User: The binder covers a surface of Leptospira ferrous iron transport protein A made of helices, strands and a short loop. How do the two fit together?

Target: MSKEFFVLSELPKDARGEIIEMKRESISDSFITELLELGLFPGANFKVLDKIESLGKMIVLTNGTKIGLRLLDCRFISVKVLEVDHS

Starting binder, a 92-residue minibinder: GEPPLSVRRYRVTLTDLDDPEIVEDMTFLDRKPGPITADEVRDRLVLLARNFPRFRKALSDPAVVDEVITRVLAGKLAESIIGLLVRMEREQ

Here is the predicted structure of the unmutated complex.
Amino acid sequence: MSKEFFVLSELPKDARGEIIEMKRESISDSFITELLELGLFPGANFKVLDKIESLGKMIVLTNGTKIGLRLLDCRFISVKVLEVDHS
Amino acid sequence: GEPPLSVRRYRVTLTDLDDPEIVEDMTFLDRKPGPITADEVRDRLVLLARNFPRFRKALSDPAVVDEVITRVLAGKLAESIIGLLVRMEREQ
């Protein structure tokens, strides 16, 4: 069994993916608006630059912008993983 | 009731004063109202140090970290004695 869909908080450093949706029942409309304005919209590609469990933070790169997010918020962002280079 | 948590966006910019064309930035989304705190500044500097190796040594120096915290909390642009400018601005 392969898992095709994840939440953003599950992804490791260097993972590449595509935003599928934000779980509106779990995060505020104002927070969703800010994500969209920063380029984290459904269909956008991203790369996880860093994930720091001890700080509860994740850094993602999308469309040239580096964005720091709380890991708690990344649990509500549905993604799919794109293939990553093995070398 | 209780006021809703607002989303706040901060852009942090690092500039090498000895080579000003070298600029790195990162934007943070927070759900905490009110002014930025010392712990939040420190956490962001850790993240920046991890993600921008050029600035890691400076951002790991406790004297630099303390100066940045002090200036940011005073509402001023942060500077480092060792040629690093840290700018942390709340965007609205």

Model: The binder's second strand pairs with the target's backbone at K66 and G68, placing side chains against target F31, L35 and L38. Its first helix lies over target I52, L55 and I59. All structures and changes in binding here are computed, not measured.

User: The first trial is T to I at position 27, in that strand. Binder T27 touches target L38 and makes the backbone bonds to K66 and G68. Does this improve complementarity?

Model: Yes, predicted binding improves. I27 keeps those contacts, though binder R9 loses target L38. Isoleucine probably suits the neighboring leucine better than a hydroxyl-bearing side chain does. This becomes the parent, the best design so far, on which the next trial builds.

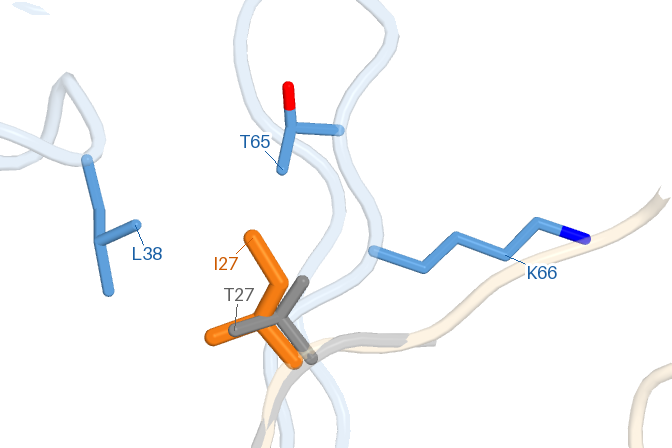
T to I at position 27 near target L38, T65 and K66, with the old side chain gray, the new orange and target residues blue. Here and below, any dashes link polar atoms that lie close in one sampled model; a bond that most other predictions lack is treated as absent in the text.

User: Binder R31, in a loop, touches target I27 and F31, forms a salt bridge with D73 and lies near R70. What consequence does R to Q at position 31 have?

Model: Predicted binding strengthens, and Q31 is carried forward. It still touches target I27 and F31, and hydrogen bonds to D73 and the backbone of S26 and S28. The neutral amide likely gains these bonds while relieving repulsion from R70.

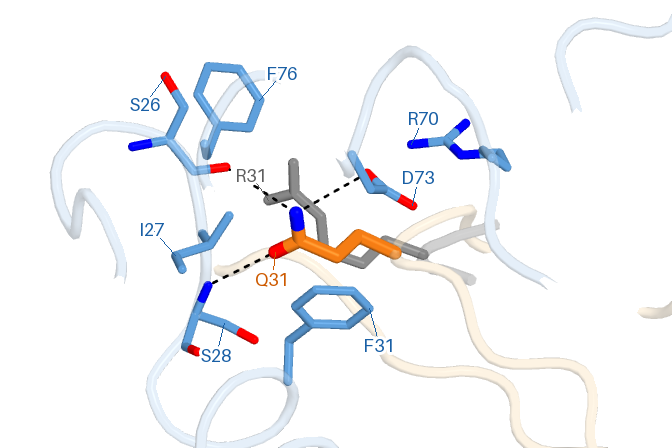
R to Q at position 31, with target S26, S28, R70 and D73.

User: Binder L29, in the pairing strand, rests against target F31, E34, L35 and L69. Does L to T at position 29 loosen the hold?

Model: No, the modelled hold is about the same, so the parent stays. T29 keeps its backbone bond to target G68 and loses L35 and L69, but touches L38 and hydrogen bonds to E34, which may compensate.

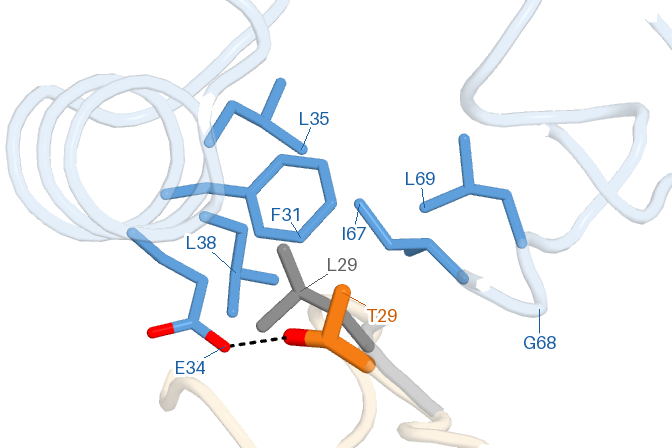
L to T at position 29, with target F31, E34, L35 and L38.

User: Does L to F at position 29 improve the fit in that same largely nonpolar site?

Model: No, predicted binding is far worse, and L29 remains. No reliable bound arrangement emerges, so the new contacts are unknown. The ring may be too bulky to fit while the strands stay paired.

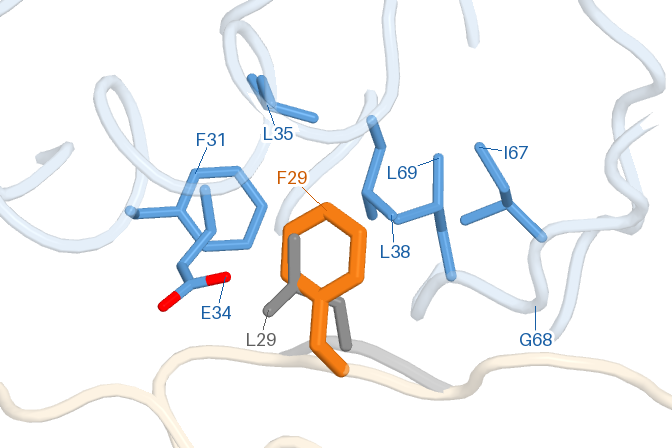
L to F at position 29, with target F31, L35 and L69.

User: Binder F52, in a loop, leans on target K66. What follows from F to L at position 52?

Model: Little change is predicted, and the parent stands. L52 makes no lasting target contact, while binder E24 gains a salt bridge with target K66. Either the ring contributes little or the bridge offsets its loss.

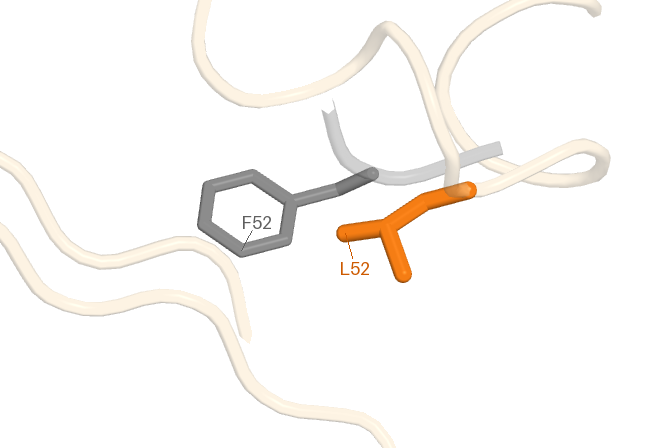
F to L at position 52, with the old binder superimposed on the new pose.

User: Binder I27 sits against target L38. Does I to M at position 27 reduce the hold?

Model: Yes, the predicted hold weakens, so I27 stays. M27 has the same partners, so contacts don't explain the drop. Perhaps flexible methionine supports the strand less well than isoleucine, which branches next to the backbone.

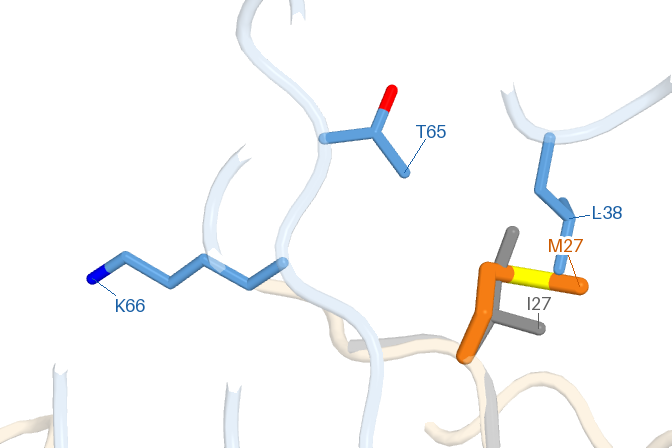
I to M at position 27, with target L38, T65 and K66.

User: Binder N51, in the first helix, hydrogen bonds to target D50 and touches I59. Does N to Q at position 51 make a better match?

Model: Yes, computed binding improves, and Q51 joins the parent. It trades both contacts for one with target L49, and binder R9 regains target L38. The longer reach may allow packing that outweighs the lost bond.

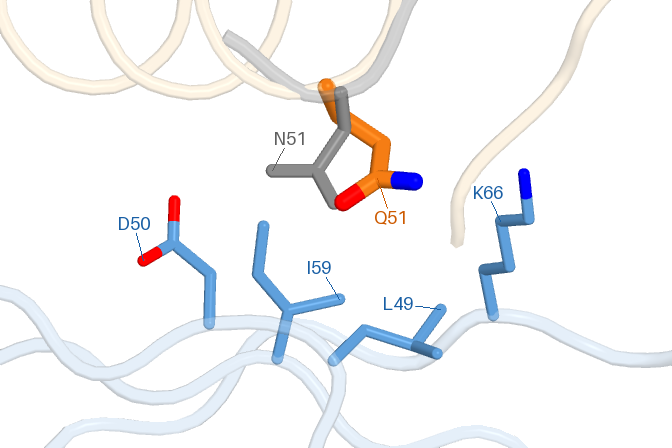
N to Q at position 51, with target L49, D50, I59 and K66.

User: Binder E91, near the chain's end, has no stable target contact. What does E to I at position 91 do?

Model: Predicted binding is essentially unchanged, and E91 stays. I91 finds no partner either, which probably explains the indifference, although binder R9 slips off target L38.

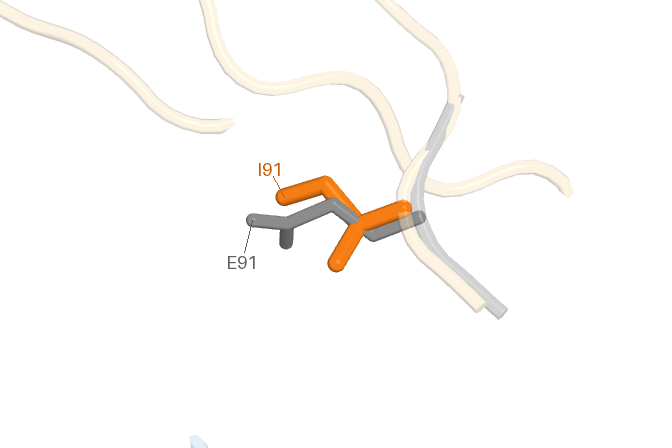
E to I at position 91, with no target residue close enough to draw.

User: Binder L29 still contacts target F31, E34, L35 and L69. Does L to K at position 29 weaken the grip?

Model: Yes, the predicted grip is much weaker, and the replacement is dropped. The complex cannot be placed with confidence. Despite target E34 nearby, a long, charged side chain likely fits poorly where compact, uncharged leucine and threonine are accepted.

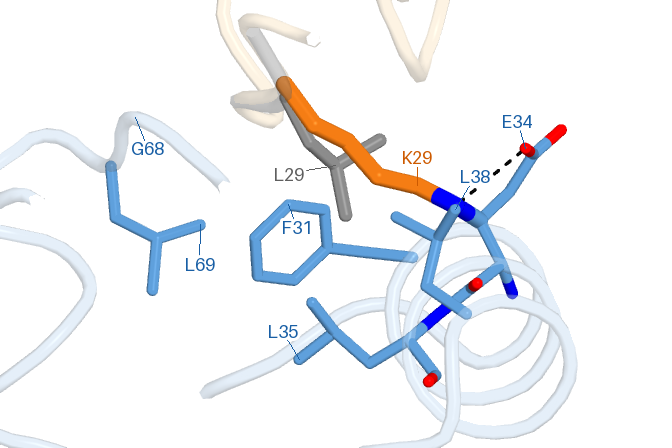
L to K at position 29, with target F31, E34, L35 and L69.

User: Neither binder P33, in a loop, nor R44, in the first helix, steadily touches the target. Do P to K at position 33 and R to Y at position 44 together improve complementarity?

Model: Yes, modelled binding improves, and both are carried forward. Y44 lies against target K57, while K33 has no steady partner. Binder K32 also reaches target R70, and binder Q51 reaches target K66. A ring along a lysine's stem is plausibly favorable, but neither replacement can be credited alone.

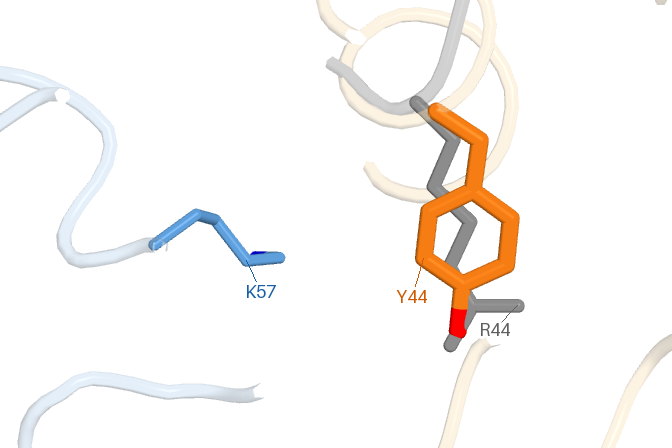
R to Y at position 44, with target K57.

User: Binder S6, in a loop, hydrogen bonds to target S28. What is the consequence of S to E at position 6?

Model: Hardly any is predicted, so S6 remains. E6 loses the bond and makes no other lasting contact, suggesting that this bond adds little.

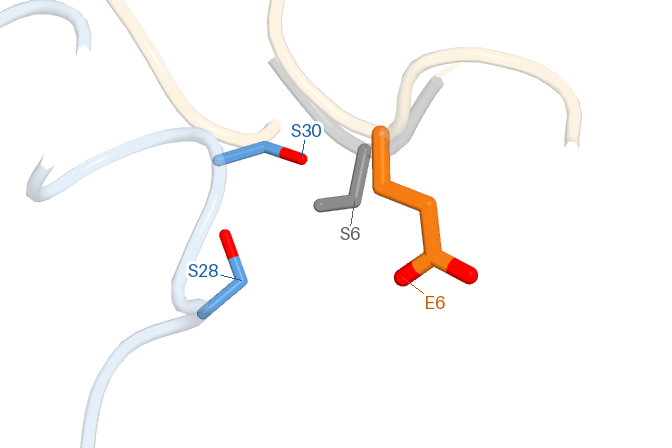
S to E at position 6, with target S28 and S30.

User: Binder Q31 touches target I27 and F31 and hydrogen bonds to D73 and the S28 backbone. Does Q to F at position 31 reduce the hold?

Model: Yes, the computed hold drops sharply, and Q31 stays. The ring contacts target F31, R70 and D73, but the hydrogen bonds vanish. A new salt bridge from binder D30 to target K57 doesn't make up the difference. This site seems to need a polar partner.

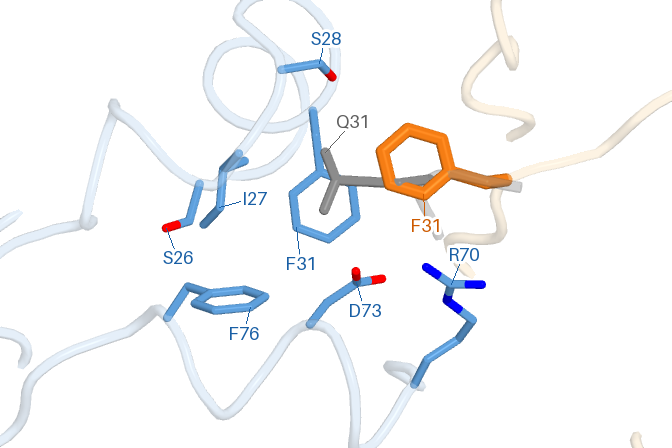
Q to F at position 31, with target S28, F31, R70 and D73.

User: Binder A49, in the first helix, makes no steady target contact. Does A to R at position 49 improve the fit?

Model: No, predicted binding stays about level, and A49 is retained. R49 doesn't engage the target either, so its charge probably has little to act on. Elsewhere, binder K32 sits near the like charge of target R70.

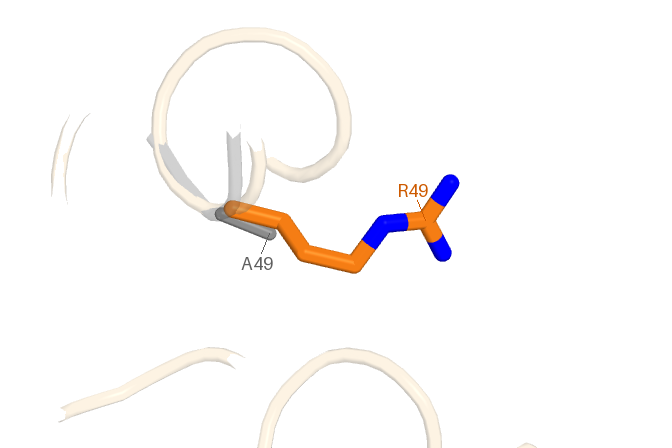
A to R at position 49, with no target residue within drawing range.

User: The binder's terminal Q92 rests on target E34. What effect does Q to H at position 92 have?

Model: Practically none is predicted, and the parent stands. H92 keeps the contact and adds a hydrogen bond to target E34, which may be worth little at a mobile chain end.

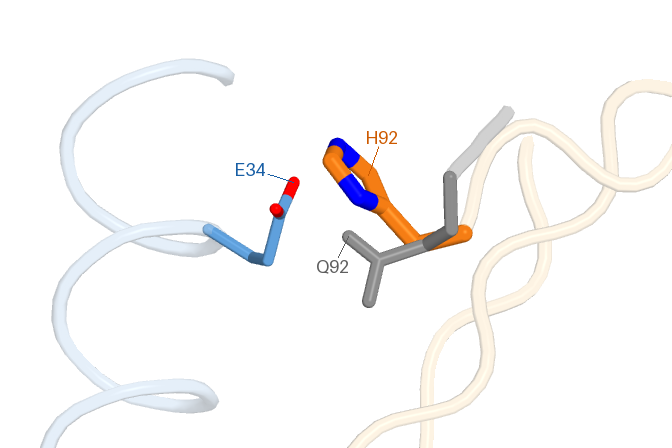
Q to H at position 92, with target E34.

User: Binder E40, in the first helix, and I81, in a loop, both lack steady target contacts. Do E to D at position 40 and I to A at position 81 loosen the hold?

Model: No, the modelled hold is much the same, and neither is adopted. Both new residues stay off the target, likely explaining the result, although some packing shifts along the pairing strand and the following loop.

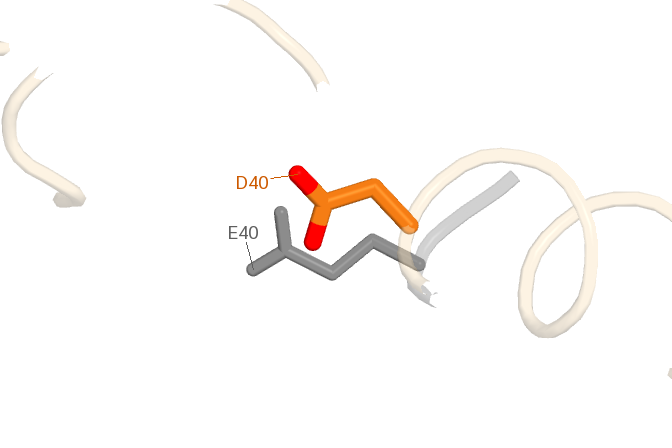
E to D at position 40, with no target residue near enough to show.

User: Binder Y10, in the first strand, has no lasting target contact. Does Y to F at position 10 improve complementarity?

Model: No, predicted binding is about equal, so Y10 stays. F10 also makes no contact, and the missing hydroxyl appears unimportant for binding.

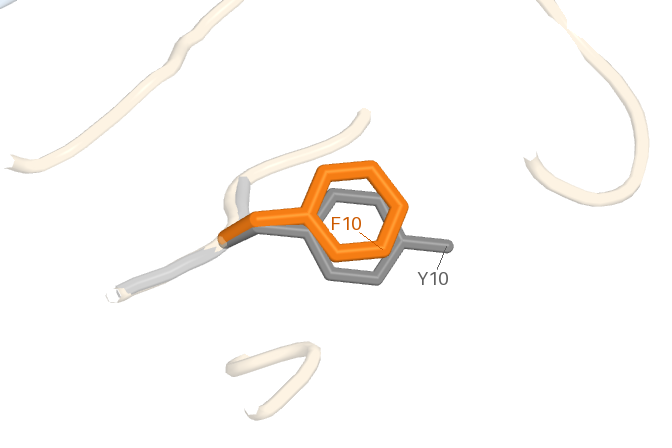
Y to F at position 10, with no target residue close enough to appear.

User: Binder D30, in the pairing strand, touches target R70, and binder L47, in the first helix, touches target I52, K57 and I59. What follows from D to N at position 30 with L to E at position 47?

Model: Predicted binding becomes far weaker, and both are discarded. No dependable pose results. Placing a charge against two isoleucines could be costly, as could removing one beside target R70, but the effects cannot be separated.

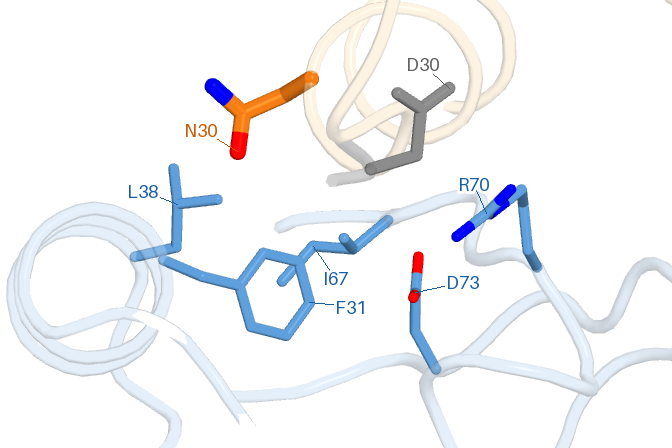
D to N at position 30, overlaid on the parent's pose, with target R70 and D73.

User: Which design is best overall?

Model: The one carrying I27, Q31, K33, Y44 and Q51. It is predicted to bind far better than the start, with a confidently modelled interface.

Its sequence: GEPPLSVRRYRVTLTDLDDPEIVEDMIFLDQKKGPITADEVRDYLVLLARQFPRFRKALSDPAVVDEVITRVLAGKLAESIIGLLVRMEREQ

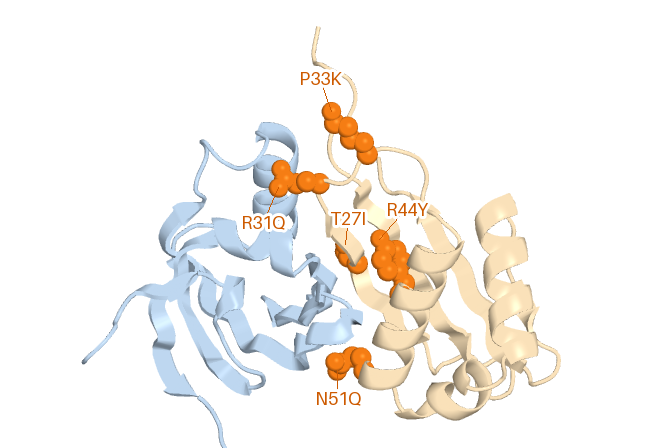
The whole final complex, with the target pale blue, the binder pale orange and side chains that differ from the start as orange spheres.

User: What does this target want from a binder?

Model: The predictions favor a strand paired with target K66 and G68. Along it, binder position 27 does best with branched, nonpolar isoleucine against target L38, and position 29 with a compact, uncharged residue, leucine or threonine, against target F31. Position 31 favors a neutral amide that bonds to target D73 and the S28 backbone.

On the binder's helix, the predictions favor Q51 reaching target L49. They also support keeping L47 on target I52 and I59, D30 beside target R70, and Y44 with K33, though these are tested only in pairs. Binder R9 and R50 form salt bridges to the target, but their worth is untested.

They argue against methionine at binder position 27, phenylalanine or lysine at 29, phenylalanine at 31, and N30 combined with E47. Replacements that stay off the target, or that alter a lone hydrogen bond near the binder's ends, make little predicted difference.